Researcher: This site is crowded with charges of both signs, with only a few nonpolar patches among them. A binder must cover those patches while compensating any charge it takes away from water. The target is a bacterial DUF5615 domain-containing protein: MKLLIDENISPIVTEHLRSLGYDVKSIRECCKGYDDEKVVEIALHEERTIITYDLDFGDLYRNFGVSSIILRLRTRNPAIAVKYLVSYLLIMKEHQIDMKGKLAVVTEGKIRTIG

The starting antibody Fv is: VH: DVQLQESGPSLVKPSQTLSLTCSVTGDLVRRNLWSWIRKFPGNRLEYMGFVFIRGDTEYNPSLKSRISITRDTSKNQYYLDLNSVTTEDTATYYCANRDLEYWGQGTLVTVSA VL: DIVLTQSPATLSVTPGNSVSLSCRASQSVYKYLHWYQQKSHESPRLLIKYASTLESGIPSRFSGSGSGTDFTLSINSVETEDFGMYFCQQDFQSLHTFGGGTKLEIK

Co-folded model of the target and the binder:
């Protein structure tokens, strides 16, 4: 699974995902200051799943079909983000579930997947 | 098969605008990301910039505001304009897709008085 | 910007011998490094993508290795058609950069 980390997510999350062997690009590193539409084009072109806090990616998913994981957590603490994001990604990997064309909303209590 | 072909003048005077055309066959300009690259005397390659599918652009900061990459999707072409050229802009110019898998043949542009 | 430094600048080799070309990045590009060949009066030709993946149609005597900041292109048993320029290129950033190139020439 290839990932694209939105600019508002801590580099700690990016580095942890890389340490687990994921193919990760970060907007902070490749494309600082890109607007959401440019982020979507990169994600679609490179076949990456976007990871973001921004609920506007729900509309971008509906309009463009870009694979997205929206973190809807009570805090933006990087350790909390890693905990819930990695738990979700491990479930996906274990069950061989593909994020292609899907939207996931991850909370502390549950995960909702659309598509 | 995707093919790209550069066209334009081979000689441009200093302070003028260098304008090149890339004609694309085997793909639609509106469906992909397209770039310009140049190779200086001495074999140094420079990635100049690219155009997104939606028409936005990303440019090499070294070219500042002198560069413009545009498209005409009805002609299946995209373009390079480089303003205020100097002799340091003498190079072979290539069009290519963003991922640099397909390249044009290259066109030498000399900037000379 | 990520600077790619290629060494040596020129490499002289007798056909039949093997060579290795170096590319070093100023910061990690992970595996987002690619190798190109350019012969005189030709366009660059993609040889290796993602550090080690041989492009379709490229002879198996070419191989690539490395990750992070240190990368190598190897040519086993150089043939006369292999002489020319070799460039590394990174696409870790959206604005790509190239190394300065290595000229492979006949000894």
């Amino acid at each position: 699974m290839k990932l694209l980390i939105d600019e508002n997510i801590s580099p700690i999350v990016t580095e942890h995902l890389r340490s687990l062997g994921y193919d990760v690009k970060s907007i902070r590193e490749c494309c600082k200051g890109y607007d959401d539409e440019k982020v979507v084009e990169i994600a679609l072109h490179e076949e990456r799943t976007i990871i973001t806090y921004d609920l506007d990616f729900g509309d971008l998913y509906r309009n463009f079909g870009v694979s997205s994981i929206i973190l809807r957590l009570r805090t933006r603490n990087p350790a909390i983000a890693v905990k819930y994001l990695v738990s979700y990604l491990l479930i996906m990997k274990e069950h061989q579930i593909d994020m292609k064309g899907k939207l996931a909303v991850v909370t502390e209590g549950k995960i909702r997947t659309i598509g | 098969d995707v093919q790209l072909q550069e066209s334009g003048p081979s000689l441009v005077k200093p302070s003028q605008t260098l304008s090149l055309t890339c004609s694309v066959t085997g793909d639609l300009v509106r469906r992909n990301l397209w770039s310009w690259i140049r190779k200086f005397p001495g074999n140094r390659l420079e990635y100049m910039g690219f155009v997104f599918i939606r028409g936005d652009t990303e440019y090499n900061p070294s070219l500042k505001s002198r560069i413009s990459i545009t498209r005409d999707t009805s002609k299946n072409q995209y373009y390079l304009d480089l303003n205020s050229v100097t002799t340091e802009d003498t190079a072979t110019y290539y069009c290519a897709n963003r991922d640099l898998e397909y390249w044009g043949q290259g066109t030498l542009v000399t900037v000379s008085a | 910007d990520i600077v790619l430094t290629q060494s040596p600048a020129t490499l002289s080799v007798t056909p039949g011998n093997s060579v290795s070309l170096s590319c070093r990045a100023s910061q990690s590009v992970y595996k987002y490094l690619h190798w190109y060949q350019q012969k005189s009066h030709e366009s660059p030709r993609l040889l290796i993508k993602y550090a080690s993946t041989l492009e379709s149609g490229i002879p198996s005597r070419f191989s690539g290795s490395g990750s992070g900041t240190d990368f190598t292109l190897s040519i086993n048993s150089v043939e006369t058609e292999d002489f020319g320029m070799y460039f590394c290129q990174q696409d870790f950033q959206s604005l790509h950069t190239f190394g300065g190139g290595t000229k492979l020439e006949i000894k």

Numbering is sequential along each chain. H: and L: mark the heavy and light chains, and unprefixed residues belong to the target.

Modeller: Every structure and outcome here is computed, and none is measured. The heavy chain faces a helix bearing E37, K38, E41, I42, H45 and E46. The light chain meets strand residues D23 and K25, with R18, E29 and C30 nearby. Each variant is compared with the incumbent, the best design so far.

Researcher: Take H:F52H, L:Y32T and L:S94W together. H:F52 lies against Y34, K38, E41 and I42. L:Y32 hydrogen-bonds to D23 and R48, and L:S94 to C30 and Y34.

Modeller: The variant is a far poorer predicted binder, with no reliable placement on the target. Three contact points change at once, so none can be blamed alone.

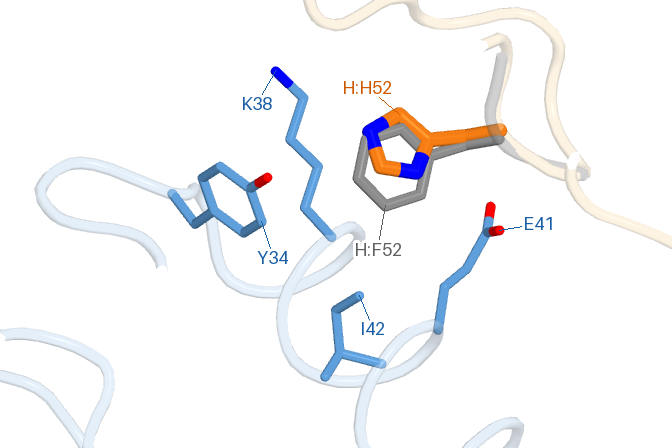
H:F52H overlaid on the incumbent's pose by Y34, K38, E41 and I42, with old side chains gray, new ones orange and target residues blue. Throughout, dashed lines are the polar contacts of just the one model drawn; the text goes by what most predictions agree on, which may be fewer bonds.

Researcher: What about L:D91Q with L:S94A? The backbone of L:D91 bonds to K25, while L:S94 has those bonds to C30 and Y34.

Modeller: The pair is predicted to be beneficial and becomes the incumbent. L:Q91 keeps the K25 bond. L:A94 keeps the backbone pairing with C30 and now rests against Y34, while H:R54 gains a salt bridge to E41. The serine hydroxyl seems dispensable, though the two substitutions share the credit.

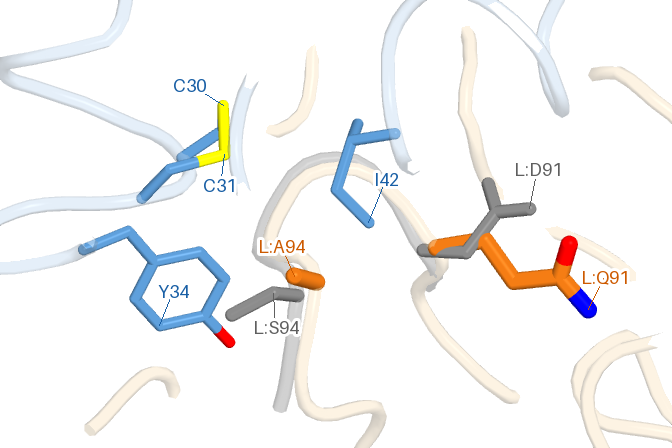
L:S94A and L:D91Q with C30, C31, Y34 and I42.

Researcher: And L:F92L? The phenylalanine touches K25 and E29, and its backbone bonds to K25.

Modeller: It outperforms the incumbent in silico and is carried forward. Leucine keeps only the E29 contact, but L:Y30 gains a hydrogen bond to E29, and L:Y32 trades its R48 bond for one to the V24 backbone. A smaller side chain may let its neighbours settle.

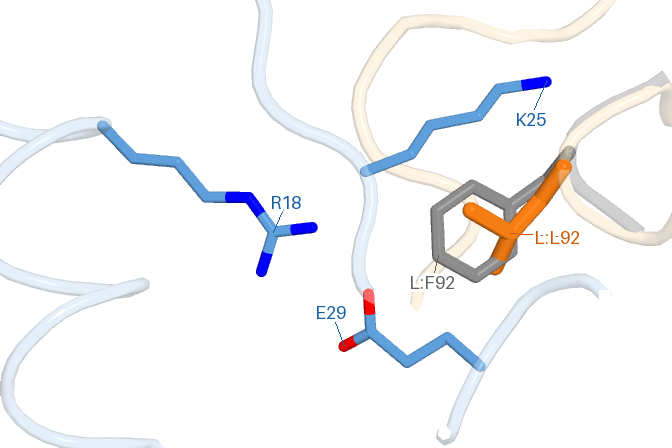
L:F92L with R18, K25 and E29.

Researcher: Consider H:R54K, H:D56G and H:E58N. H:R54 forms a salt bridge with E37. Both acids pair with K38, although H:D56 is also near the like-charged D35.

Modeller: That scores below the incumbent. H:K54 still touches E37 and E41, H:G56 has no lasting contact, and H:N58 hydrogen-bonds to Y34. The salt bridges to E37 and K38 disappear, which probably explains the decline.

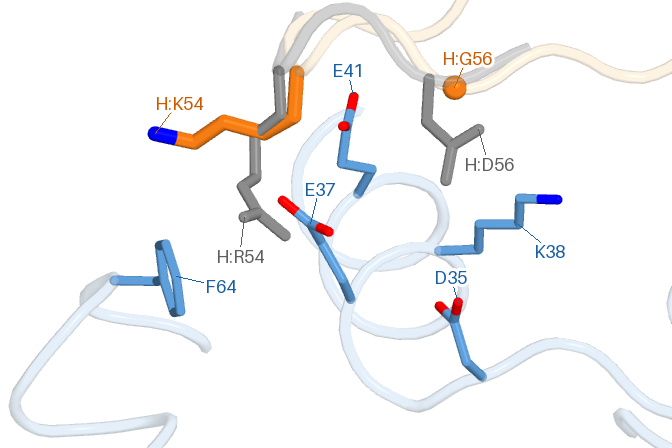
H:R54K and H:D56G with D35, E37, K38, E41 and F64.

Researcher: How do H:F52Q, H:R98H and L:Y30K fare? H:F52 sits between Y34 and the helix, H:R98 pairs with E46, and L:Y30 bonds to R18 and E29.

Modeller: They are predicted to be strongly deleterious, leaving the binding mode uncertain. Glutamine gives up a broad nonpolar face, and lysine puts positive charge near R18. Either could contribute, as could the histidine.

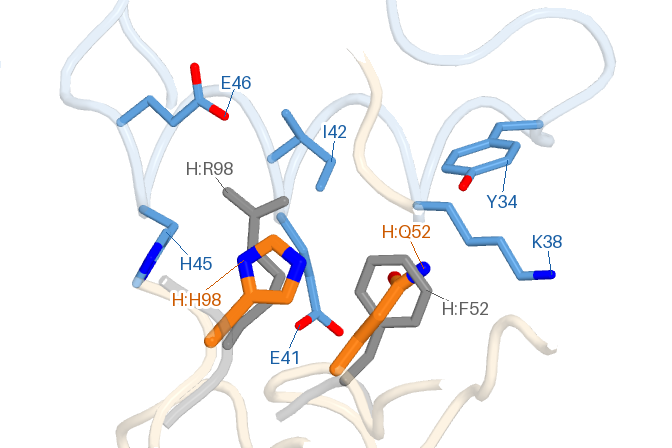
H:F52Q and H:R98H overlaid on the incumbent's pose by Y34, K38, E41, I42, H45 and E46.

Researcher: What does L:Y32K do alone? The tyrosine lies against D23 and K25 and bonds to D23 and the V24 backbone.

Modeller: It is predicted to be very harmful, and no dependable complex emerges. Lysine might seem to suit D23, but K25 and R48 are close too. A neutral ring with a hydroxyl probably fits these mixed charges better.

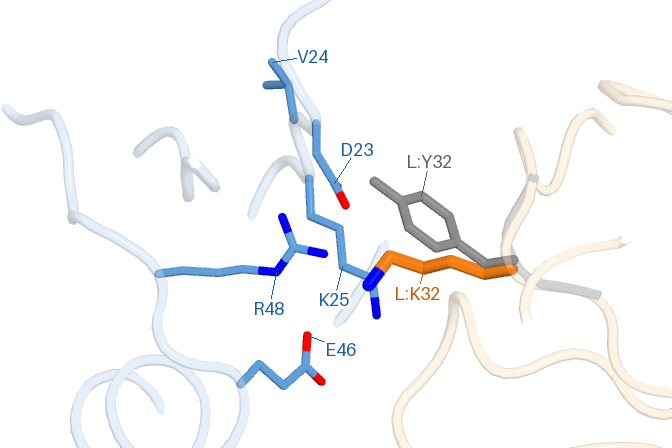
L:Y32K overlaid on the incumbent's pose by D23, V24, K25, E46 and R48.

Researcher: Now H:F52L, L:Y50L and L:L92P. H:F52 has its contacts around Y34 and I42, L:Y50 has no persistent partner, and L:L92 touches E29.

Modeller: This variant badly underperforms in silico and finds no clear position. Leucine may not replace a flat ring, but proline could also distort the light-chain loop, so the cause is unresolved.

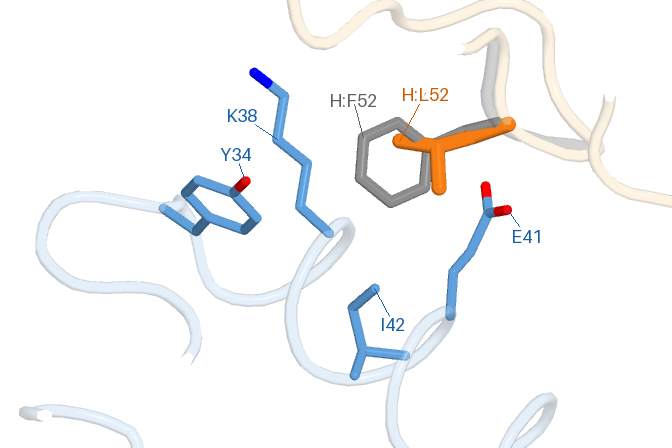
H:F52L overlaid on the incumbent's pose by Y34, K38, E41 and I42.

Researcher: And H:F52S with L:Y32F? These remove the ring beside I42 and the hydroxyl beside D23.

Modeller: The result is a much poorer predicted binder, again without a trustworthy placement. Every replacement of H:F52 has gone this way, which suggests that the ring matters, but other substitutions have always accompanied it.

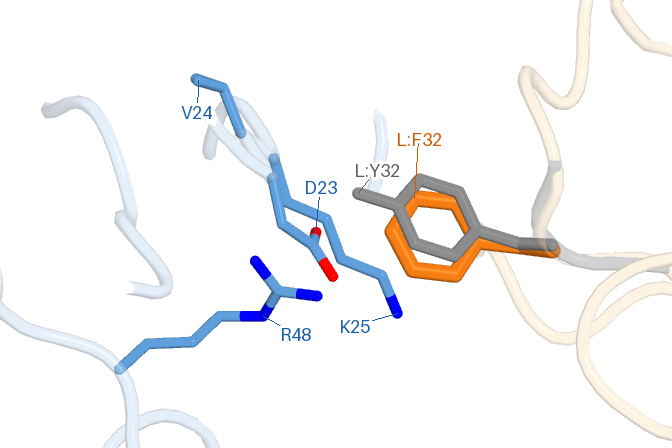
L:Y32F overlaid on the incumbent's pose by D23, V24, K25 and R48.

Researcher: Take H:R98Y, L:Y30L and L:Q93N. H:R98 has its salt bridge to E46, L:Y30 bonds to R18 and E29, and L:Q93 only grazes E29 and C30.

Modeller: The combination scores above the incumbent and replaces it. H:Y98 lies against H45, L:L30 touches R18, and L:N93 stays marginal. H:F50 now reaches I42, while H:E58 and H:D99 fit against K38 and H45. Closer packing along the helix plausibly outweighs the lost polar bonds.

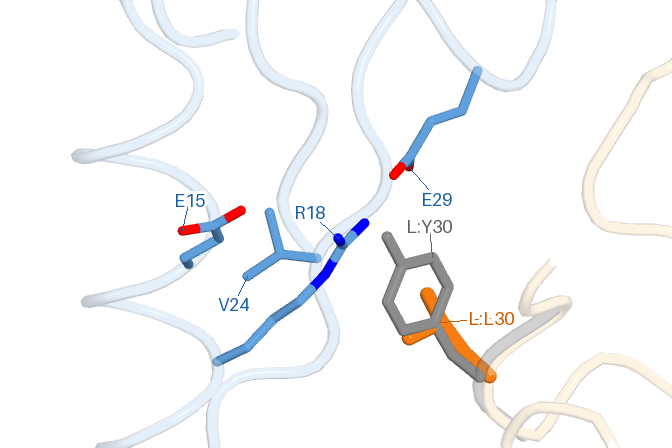
L:Y30L with E15, R18, V24 and E29.

Researcher: What about H:D56I? The aspartate touches K38 but sits near the negative D35.

Modeller: It is predicted to be deleterious. Isoleucine contacts E37 and K38 and removes the like-charge pairing, so the contacts alone don't explain this. An acid may be useful near K38 even without a steady salt bridge.

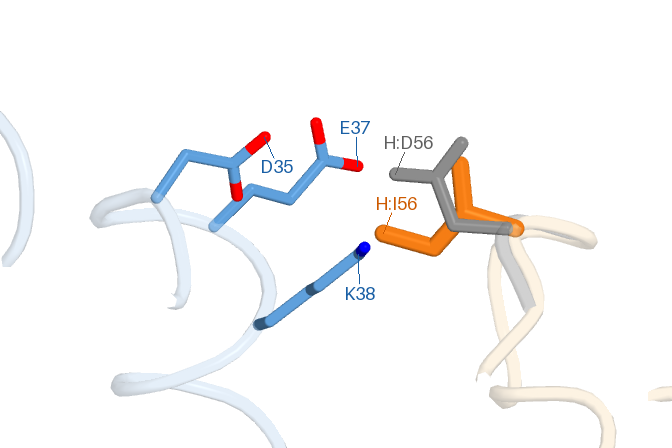
H:D56I with D35, E37 and K38.

Researcher: And H:L33Y, where leucine rests against H45?

Modeller: It scores far below the incumbent. The antibody moves to a different site, where the tyrosine touches R74, T75 and I80 and bonds to E108. The larger side chain may not fit beside H45.

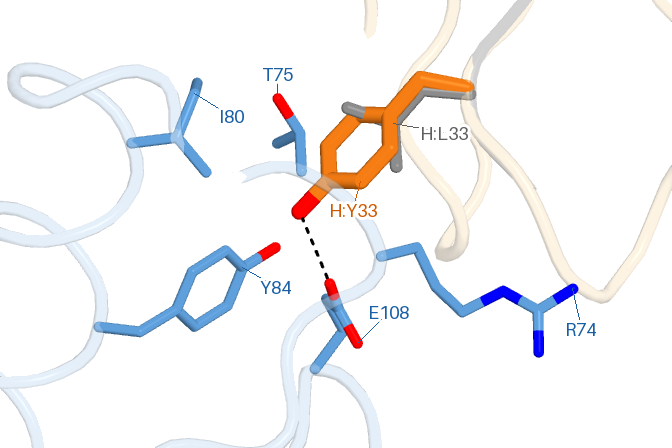
H:L33Y with R74, T75, I80, Y84 and E108, the old binder overlaid on the variant's pose.

Researcher: Consider H:I53P, H:E58D and H:Y98R. The H:I53 backbone bonds to E41, H:E58 pairs with K38, and H:Y98 touches H45.

Modeller: Together they are predicted to be highly harmful. The pose shifts, and although H:R98 regains E46, H:F50 leaves I42. Proline touches E41 but has no backbone NH to donate, and the shorter H:D58 bonds to Y34 instead of K38. Any of these could cost something.

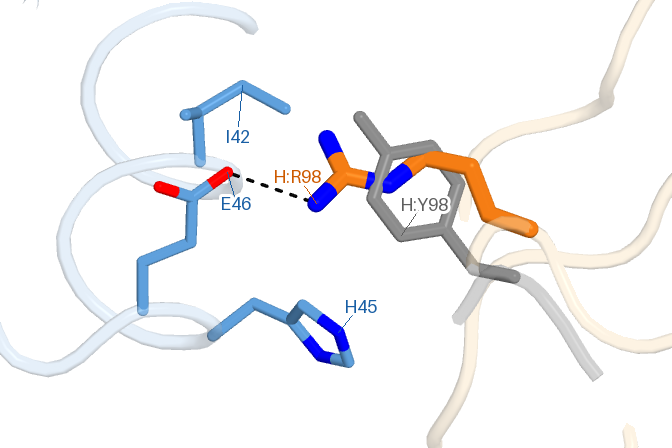
H:Y98R with I42, H45 and E46.

Researcher: What about H:I53A alone? The isoleucine's contact with E41 is through its backbone.

Modeller: Alanine makes a far poorer predicted binder, with no convincing docked position. It could form the same backbone bond, so the contacts offer no explanation. Perhaps the branched side chain supports the loop's shape.

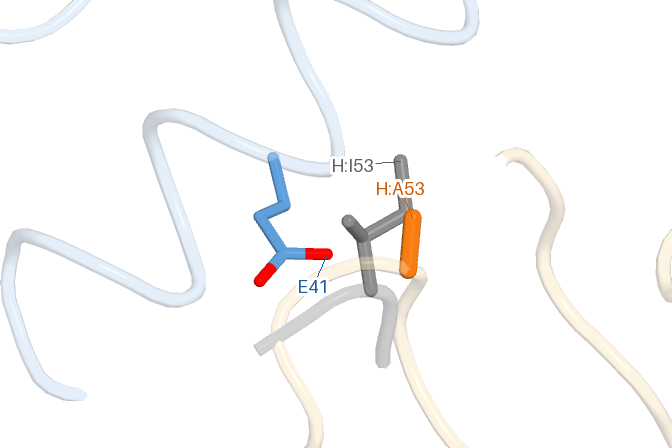
H:I53A overlaid on the incumbent's pose by E41.

Researcher: Suppose H:Y98R, L:L30Y and L:A94S restore three starting residues. The present ones touch H45, R18, and C30 with Y34, respectively.

Modeller: That underperforms in silico by a wide margin. Polar bonds to E46, R18, E29 and Y34 return, while packing by H:F50, H:E58 and H:D99 is lost. The added bonds apparently do not make up for a looser fit on the helix.

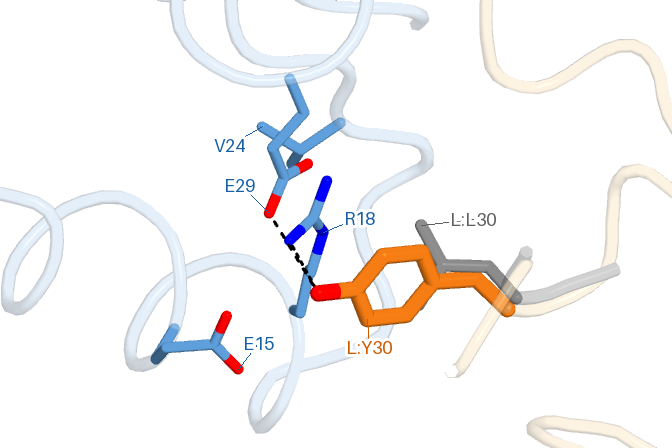
L:L30Y with E15, R18, V24 and E29.

Researcher: And H:I53S with L:N93Q? H:I53 has its backbone bond to E41, and L:N93 just brushes E29 and C30.

Modeller: The pair is predicted to be severely deleterious, with the placement unresolved. Earlier incumbents carried L:Q93, so suspicion falls on the serine. Like alanine, it may be too small to brace the loop.

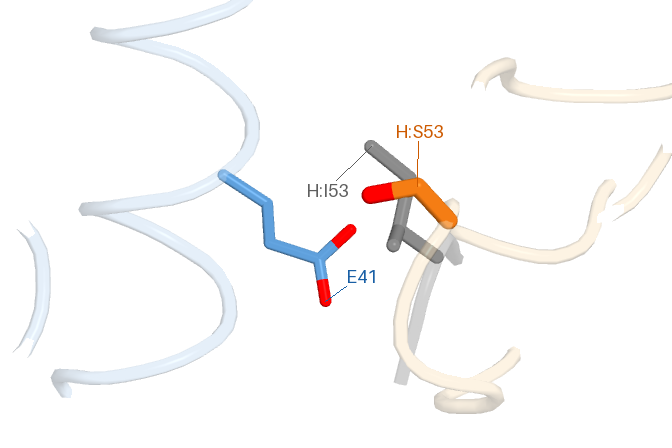
H:I53S overlaid on the incumbent's pose by E41.

Researcher: Take H:D99N, L:Y32V and L:L92A. H:D99 bonds to H45, L:Y32 bonds to D23 and R48, and L:L92 touches K25 and E29.

Modeller: This scores far below the incumbent. H:N99 bonds to the H45 backbone, L:V32 hardly reaches D23 or R48, and L:A92 only skims K25. H:F50 also loses I42. The shortened side chains probably leave the strand poorly covered, though no substitution is isolated.

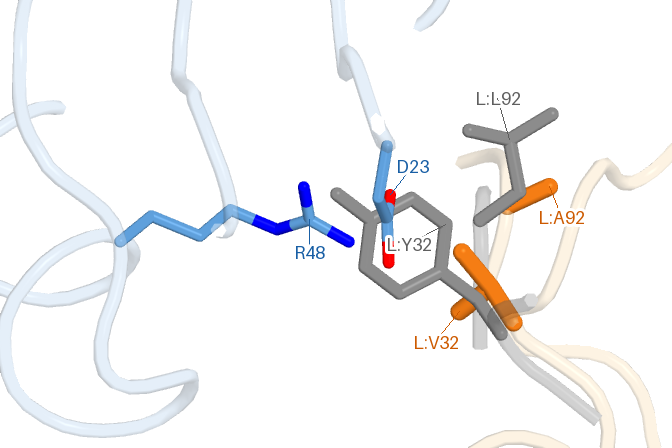
L:Y32V and L:L92A with D23 and R48, the old binder overlaid on the variant's pose.

Researcher: What does H:Y98R do by itself, replacing the ring against H45?

Modeller: It is predicted to be very harmful. The E46 salt bridge returns, but H:F50 loses I42, H:T57 loses its backbone bond to K38, and H:E58 no longer lies against K38. Tyrosine appears to seat the heavy chain better, and this substitution could account for much of the decline in both combinations containing it.

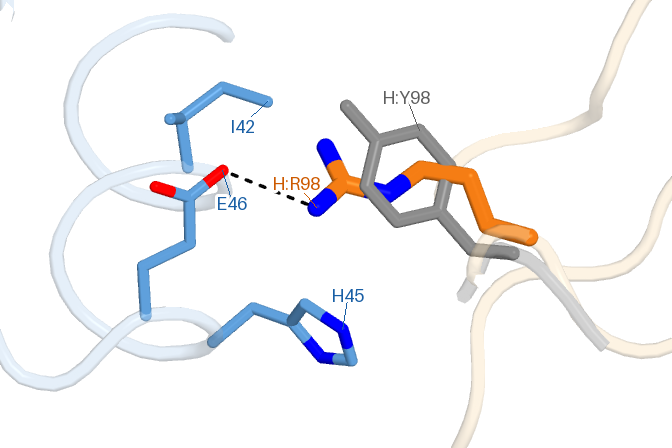
H:Y98R with I42, H45 and E46.

Researcher: Which design is best overall, and what does this target want?

Modeller: The best carries H:R98Y, L:Y30L, L:D91Q, L:F92L, L:Q93N and L:S94A. It is a far better predicted binder than the start, with a confidently modelled interface: VH: DVQLQESGPSLVKPSQTLSLTCSVTGDLVRRNLWSWIRKFPGNRLEYMGFVFIRGDTEYNPSLKSRISITRDTSKNQYYLDLNSVTTEDTATYYCANYDLEYWGQGTLVTVSA VL: DIVLTQSPATLSVTPGNSVSLSCRASQSVLKYLHWYQQKSHESPRLLIKYASTLESGIPSRFSGSGSGTDFTLSINSVETEDFGMYFCQQQLNALHTFGGGTKLEIK

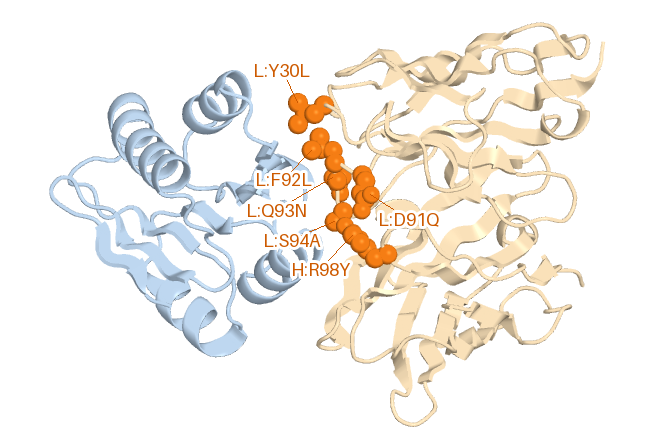
The final complex, with the target pale blue, the binder pale orange and side chains that differ from the start as orange spheres.

The predictions favor nonpolar cover for the helix, with charged partners alongside. H45 takes H:Y98, H:L33 and H:D99, while H:F50 and H:F52 cover I42, the latter also reaching Y34. Keep H:I53 in that loop, H:R54 facing E37 and E41, and the acids H:D56 and H:E58 near K38.

On the light chain, they favor L:Y32 among D23, K25 and R48, and leucine at L:92. L:L30 by R18, L:Q91 by K25 and L:A94 by C30 and Y34 also fit, though their support comes only from combinations.

Avoid arginine at H:98 despite its salt bridge, tyrosine at H:33, small residues at H:53, isoleucine at H:56 and lysine at L:32, and be wary of replacing H:F52. In these models, an added polar bond is a poor trade when it loosens packing along the helix.